Engineer: The target is a glutaredoxin family protein from Virgibacillus: MNERNVIVYVSDDCSQCDKLLAHLNTLNVNFQTKNVSENHEYMEQLQEKGVFGTPVTFVDDQMVLGLQKNKINRILSAGNQGSTFFSSEYGSY

The starting binder is a nanobody: QVQLAETGGGLVQPGGARTLSCAASESVSSLHAVGWYRQAPGKPRELVAEINRKGRITYGDSLKGRFTISRDNAANTVNLQMNNLAPEDTALYYCNARDLRSDIMFGYWGQGTQVTVSS

Folding the sequences together gives this model.
């Protein structure tokens, strides 16, 4: 529904990568997958950003290192709040 | 377009067992991953188990070894054996397939099959 630019860098034989991909499935978001084991240019892209491991998720320009499900959820929820980012939803803590 | 059809749902007694089967319109061994997810009312959808193209299996965190996934290439199905079922396993169980095309991960879902564990 909302279009977010979601890119996930993964590698072969990476159990945390598998769990991350499964988590994104539950969120019904479209995403690109860049496998650093299949294309060395993707490894170079990560290294240019100072990152030396996988998985790494980019939501637009926000970077999330590793398997941080709750952080990904928060970033996607913040972008998917249509009318009220600082709304009474947060006020009903 | 990957079409998925779930079978095997229904009512089951606590402590019972059930096998769910997912038939796919594409080869289950060539898809990036095929697996089972579930959603109970009012809860987020969660991974139950999946098996990827290389045969690696990933189980959800809450299953405690009670569920086993297998791939049957001859029948072109992915099957979920569920044992020692409890009321908290009551959910709509969905088959999911992931297909990777030109670096884009596409997800396909079945309609789901209900498993209800009677209290």

Where does it sit?

Analyst: With both chains numbered sequentially, the binder's framework and CDR3 cover the target helix carrying L21, A22, N25 and T26. CDR3 also pairs with the target strand at F31 and T33 and reaches Y42, while CDR2 faces the target's acidic D12 and D18. Every structure and outcome here is a computed prediction, with no lab measurement behind it.

Engineer: The first round is R98K+L100W+D103E+I104V, in CDR3. R98 rests on target N25, L100 and I104 graze the strand, and D103 hydrogen-bonds to target Y42 and the T33 backbone. Is binding gained or reduced?

Analyst: Sharply reduced, in the prediction. No reliable pose emerges, so the cause can't be traced to any one change.

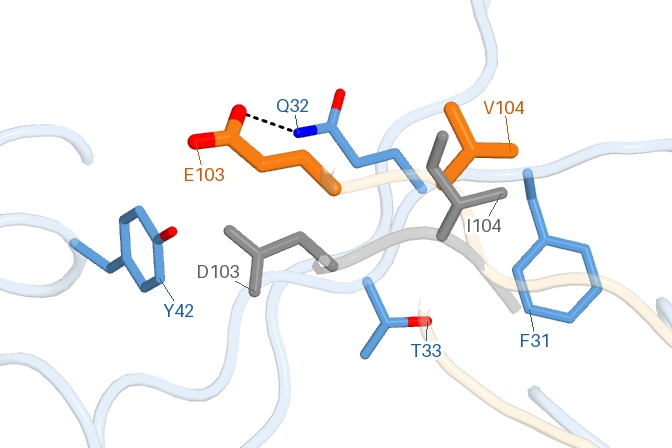
D103E and I104V near target F31, Q32, T33 and Y42, with old side chains gray, new ones orange and target residues blue. These views use one predicted model apiece and draw its polar contacts as dashes; a bond that most other predictions lack is treated as absent in the text.

Engineer: In CDR3, N96 hydrogen-bonds to target N25. Does the N96Y variant lose affinity?

Analyst: Yes, predicted affinity falls steeply, and the binder has no convincing placement. Tyrosine is probably too bulky to replace a small amide here.

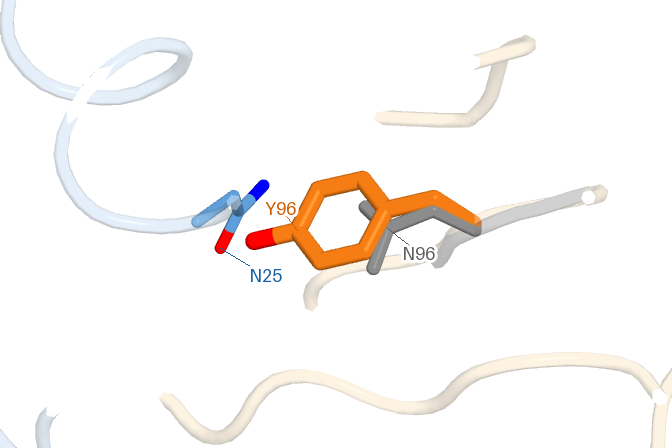
N96Y laid onto the earlier pose, beside target N25.

Engineer: R98 lies against that same target asparagine. What's the effect of R98W?

Analyst: Negative, and strongly so in the model. The pose becomes uncertain, perhaps because a rigid indole can't fit where a flexible chain does.

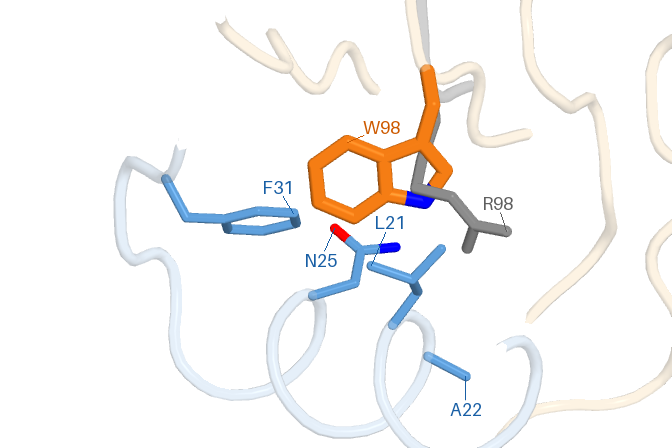
R98W near target L21, A22, N25 and F31.

Engineer: Next is T58S+R98L+I104N+M105D. T58, in CDR2, skims target D18 and K19, R98 meets N25 and I104 brushes the strand. M105 pairs backbones with target F31 and packs against F31 and T33. Does binding survive intact?

Analyst: No, it's predicted to weaken greatly, with no trustworthy pose. Putting a charge against the target's phenylalanine may be costly, but that change isn't isolated.

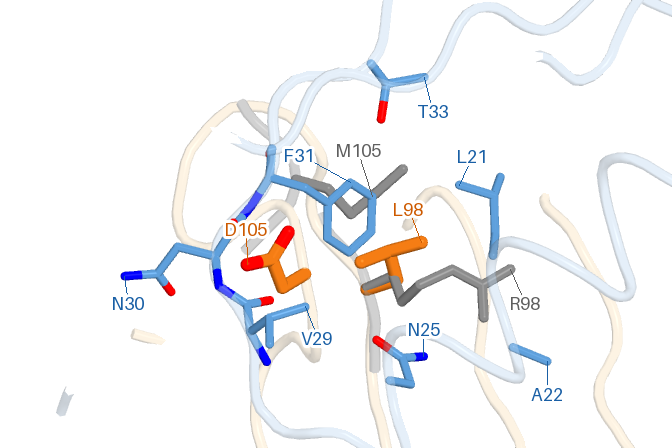
M105D and R98L laid onto the earlier pose, near target L21, N25, F31 and T33.

Engineer: D103 bonds to target T33 and Y42. Would D103E alone help or hurt?

Analyst: Help, by a large predicted margin, making this the current lead. E103 keeps both hydrogen bonds and now packs against Y42, while binder R56 gains contact with target D13. The extra methylene probably lets the side chain lie along the ring. So this change alone is unlikely to explain the first round.

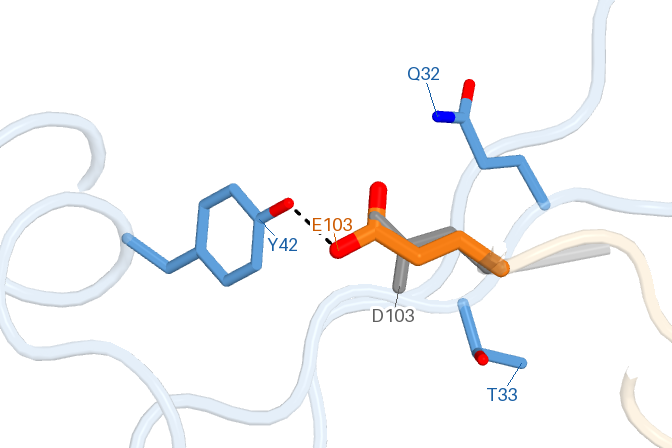
D103E beside target Q32, T33 and Y42.

Engineer: On that lead comes K54R+N96K+L100V+M105L. K54, in CDR2, forms a salt bridge with target D12. N96 bonds to target N25, L100 grazes T33 and M105 holds F31. Harmful or helpful?

Analyst: Very harmful, apparently, as the model finds no dependable pose. Replacing N96 is again a suspect, though any of these changes could contribute.

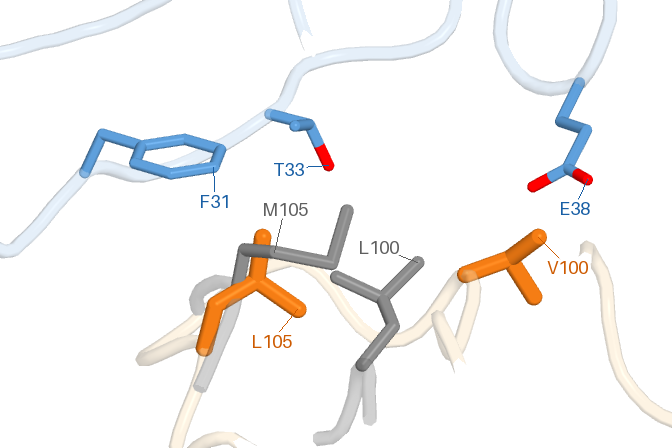
M105L and L100V near target F31, T33 and E38.

Engineer: Now H32Y+K54R+R98M. H32, in CDR1, hardly reaches target L21, K54 pairs with D12, and R98 lies on L21 and N25. Is binding gained or reduced?

Analyst: Gained, the prediction says, and this becomes the current lead. Y32 packs against target L21, R54 bridges to both D12 and D13, and M98 keeps the arginine's contacts, although M105 slips off T33. Nonpolar cover for the leucine and a broader positive group for the aspartates both seem suitable, but the credit is shared.

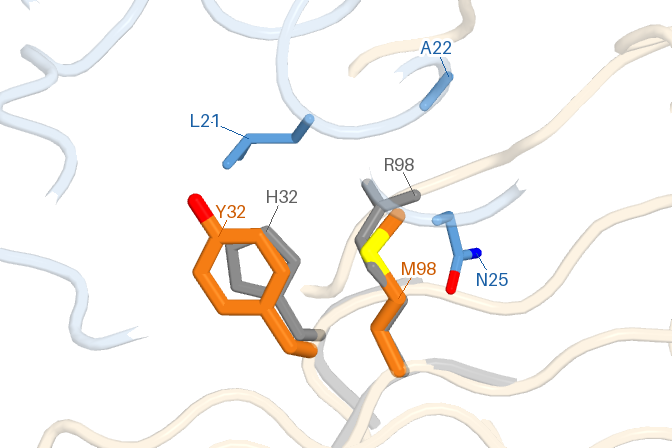
R98M and H32Y by target L21, A22 and N25.

Engineer: Then R53A+R56S+T58I+G107S. In CDR2, R53 brushes target E38, R56 meets D13 and S15 and forms a salt bridge with D18, and T58 rests on K19. In CDR3, G107 skims target N25 and N30. Does this variant lose affinity?

Analyst: No, it gains predicted affinity and takes over as the current lead. I58 spreads across target S15, D18 and K19, and S107 hydrogen-bonds to N25. Those gains may outweigh the costs: A53 and S56 contribute little contact, CDR3 lets go of target Q32 and N30, and binder E50 sits near the like-charged D18.

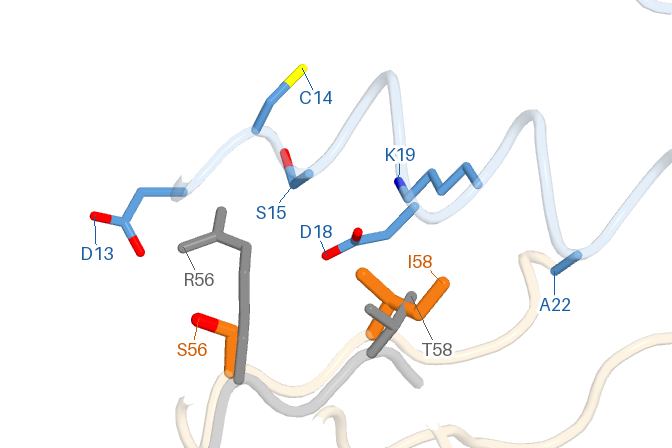
T58I and R56S near target D13, S15, D18 and K19.

Engineer: E50G+S56G+I58D+L100M alters that E50 and the I58 lying on the target helix, along with the lightly touching S56 and L100. What's the effect?

Analyst: Negative, by a wide computed margin. The glycines make no lasting contact, and M100 only grazes target T33. D58 forms a salt bridge with target K19 but leaves S15 and D18. Broad packing may matter more here than a charge pair, and the glycines could also loosen CDR2.

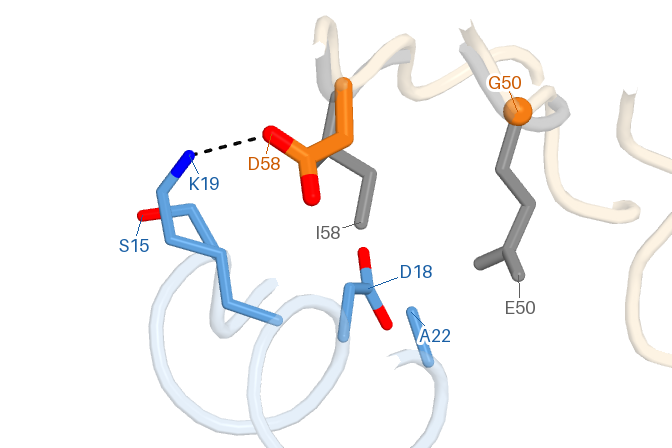
I58D and E50G near target S15, D18, K19 and A22.

Engineer: Consider R54Q+I58V+Y59R+M105P. R54 engages target D12 and D13, I58 covers S15, D18 and K19, Y59 brushes K19, and M105 pairs with F31. Does binding survive intact?

Analyst: No, the prediction is much weaker and gives no credible pose. Proline lacks a backbone NH and could disrupt the strand pairing, though losing the charge at binder position 54 may matter too.

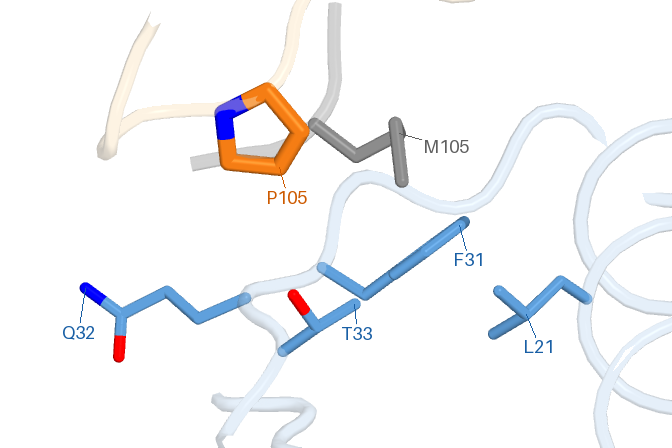
M105P laid onto the earlier pose, near target L21, F31, Q32 and T33.

Engineer: M98 packs against target N25. Would M98N help or hurt?

Analyst: Hurt, and badly, according to the model. N98 trades that packing for a hydrogen bond to N25. The position seems to need a longer chain that fills the space beside the helix.

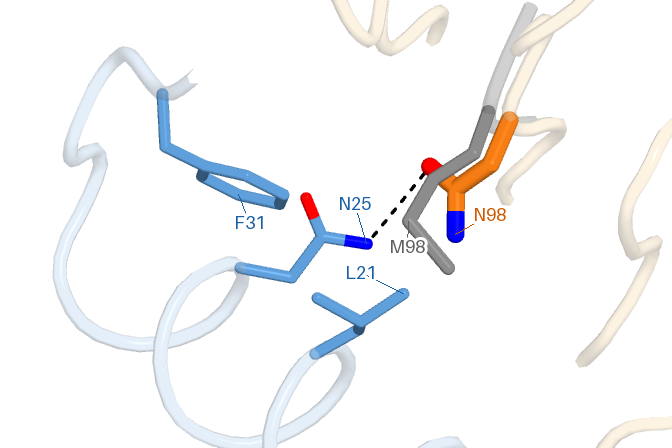
M98N near target L21, N25 and F31.

Engineer: Next, Y32A+N52V+S56A+Y59S. Y32 rests on target L21, while N52, S56 and Y59 just skim the area around D18 and K19. Harmful or helpful?

Analyst: Very harmful, going by the prediction. V52 packs on target D18 and R54 bridges to it, but the other new residues hold nothing, and binder L47 leaves target A22. Removing the ring from L21 is a plausible contributor.

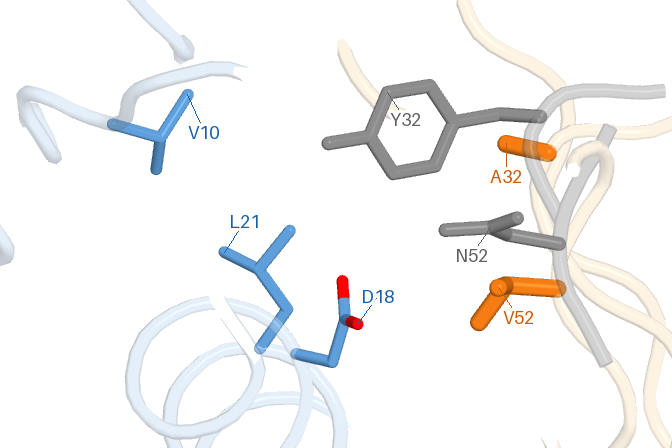
Y32A and N52V near target V10, D18 and L21.

Engineer: R54K+S56R+I58T+S107G restores starting residues. At present R54 holds target D12 and D13, S56 grazes D13 and D18, I58 lies on the helix and S107 bonds to N25. Is binding gained or reduced?

Analyst: Much reduced, as modelled. The binder shifts, none of the restored residues keeps a stable contact, and framework Y37 stops packing on target N25. Residues that work in an earlier design apparently depend on their neighbors.

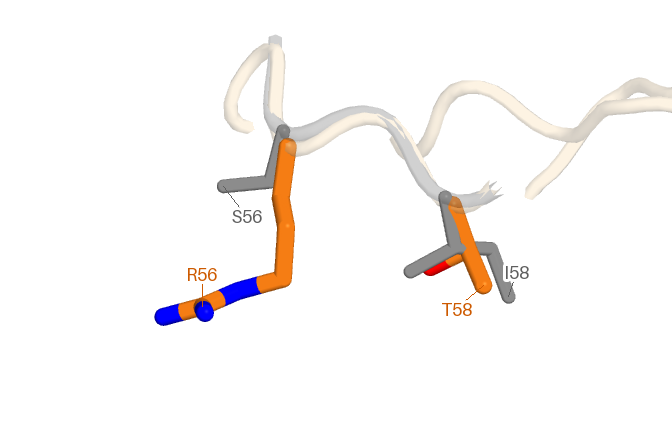
I58T and S56R, with the old binder laid onto the new pose and no target residue near enough to draw.

Engineer: F106, in CDR3, has no consistent contact with the target. Does the F106N variant lose affinity?

Analyst: Yes, a great deal of predicted affinity is lost. N106 makes no stable contact either, yet E103 stops packing on target Y42, while Y32 and N52 gain bonds to target D18. The phenylalanine may support the loop's shape, which the contacts alone can't establish.

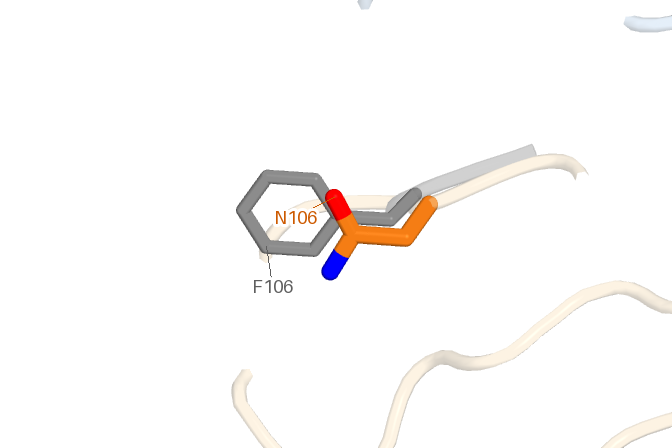
F106N, with no target residue near enough to draw.

Engineer: Now I58T+M98Q+D99K+E103D. I58 covers target S15, D18 and K19, M98 meets N25, D99 holds nothing, and E103 engages T33 and Y42. What's the effect?

Analyst: Negative, with a large predicted drop. Q98 still meets target N25 and K99 stays out of contact. T58 retains only target K19, and D103 keeps its hydrogen bonds without packing on Y42. Lost packing is the likely theme, despite a new salt bridge from binder D61 to K19.

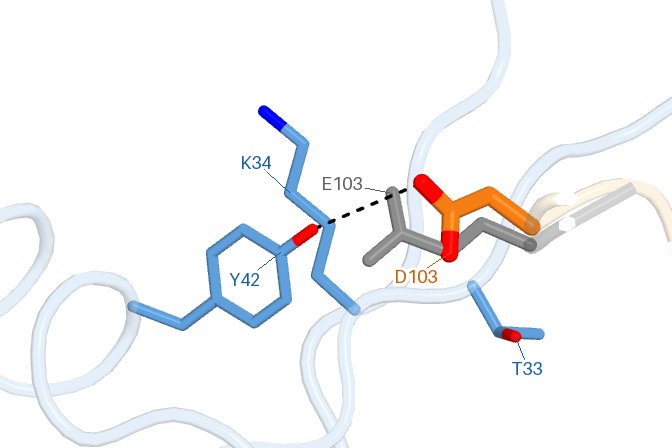
E103D beside target T33, K34 and Y42.

Engineer: Then Y32R+R54V+Y59R+M98Y. Y32 sits on target L21, R54 on D12 and D13, and M98 on N25, while Y59 brushes K19. Does binding survive intact?

Analyst: No, it weakens greatly in the prediction. R32 keeps target L21, bridges to D12 and D18 and bonds to the S11 backbone. But V54 scarcely reaches D13, R59 holds nothing, Y98 packs on L21 in place of N25, and M105 loses its backbone bond to F31. The new charge pairs apparently can't cover those losses.

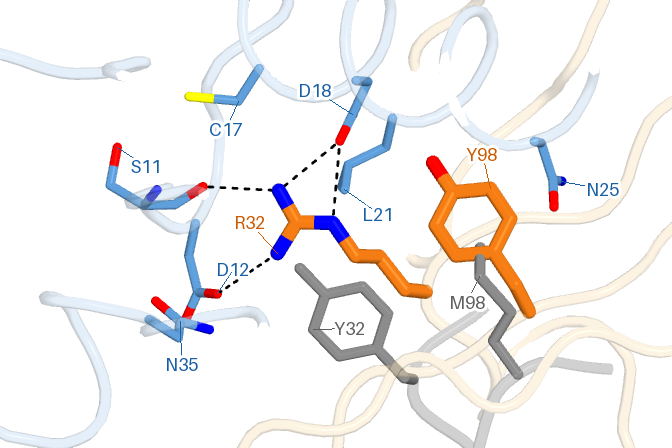
Y32R and M98Y near target S11, D12, D18, L21 and N25.

Engineer: E103 bonds to the target's T33 backbone and both bonds to and packs on Y42. Would E103H help or hurt?

Analyst: Neither, really. Predicted binding is about the same, so the current lead stays. H103 gives up the hydrogen bond to Y42 but keeps the packing and the backbone bond, suggesting that contact with the ring matters more than negative charge.

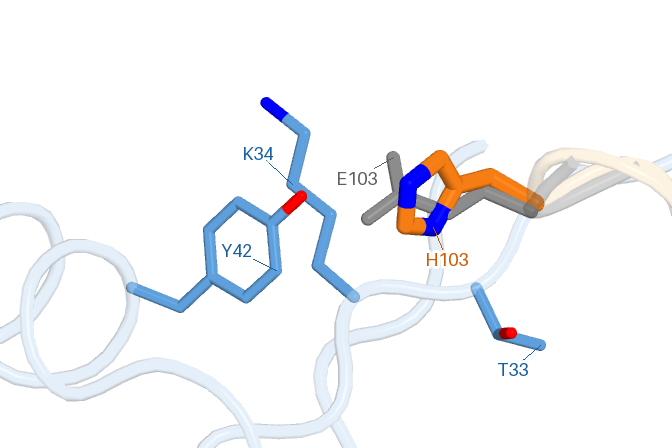
E103H beside target T33, K34 and Y42.

Engineer: Take Y32V+N52I+I58M+M98N. Y32 covers target L21, N52 grazes D18, I58 spans S15, D18 and K19, and M98 packs on N25. Harmful or helpful?

Analyst: Very harmful, the model suggests. I52 packs on target D18, but V32 loses L21, M58 loses S15 and N98 hardly reaches N25. R54's salt bridge to D13 also goes. M98N is damaging on its own and could account for much of this.

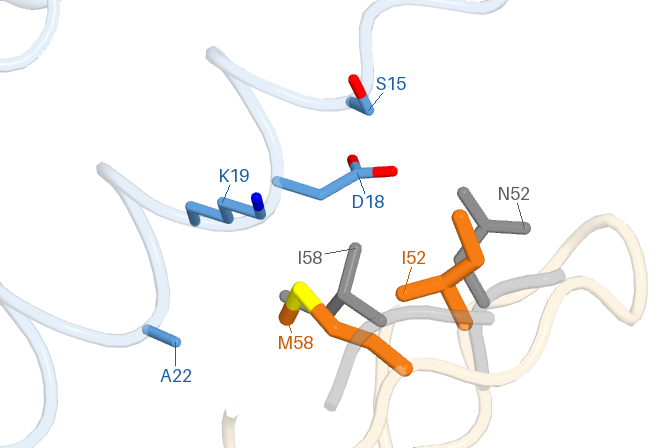
I58M and N52I near target S15, D18, K19 and A22.

Engineer: Which design comes out best overall?

Analyst: The lead from round eight, carrying H32Y+R53A+K54R+R56S+T58I+R98M+D103E+G107S. Its interface is confidently modelled, and its predicted binding is far better than the start's: QVQLAETGGGLVQPGGARTLSCAASESVSSLYAVGWYRQAPGKPRELVAEINARGSIIYGDSLKGRFTISRDNAANTVNLQMNNLAPEDTALYYCNAMDLRSEIMFSYWGQGTQVTVSS

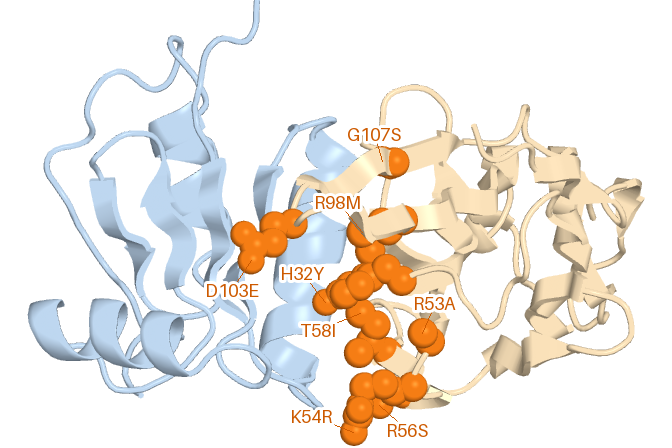
The final complex, with the target pale blue, the binder pale orange and side chains that differ from the start as orange spheres.

Engineer: So what does this target want from a binder?

Analyst: The predictions favor surrounding target N25, with hydrogen bonds from binder Y37, N96 and S107 and packing from Y37, M98 and W109. Along the target strand, they favor backbone pairing through binder positions 103 and 105, with glutamate or histidine at 103 lying against target Y42.

They also favor Y32 on target L21, a positive R54 by D12 and D13, and a nonpolar I58 across S15, D18 and K19, though these preferences come from combined changes. Binder L47 on target A22 and a salt bridge from D61 to target K69 complete the interface.

The clearest things to avoid are tyrosine at binder position 96, a bulky tryptophan or short asparagine at 98, and asparagine in place of F106, despite its lack of contact. Trading snug packing for an extra polar bond tends to lower predicted binding here.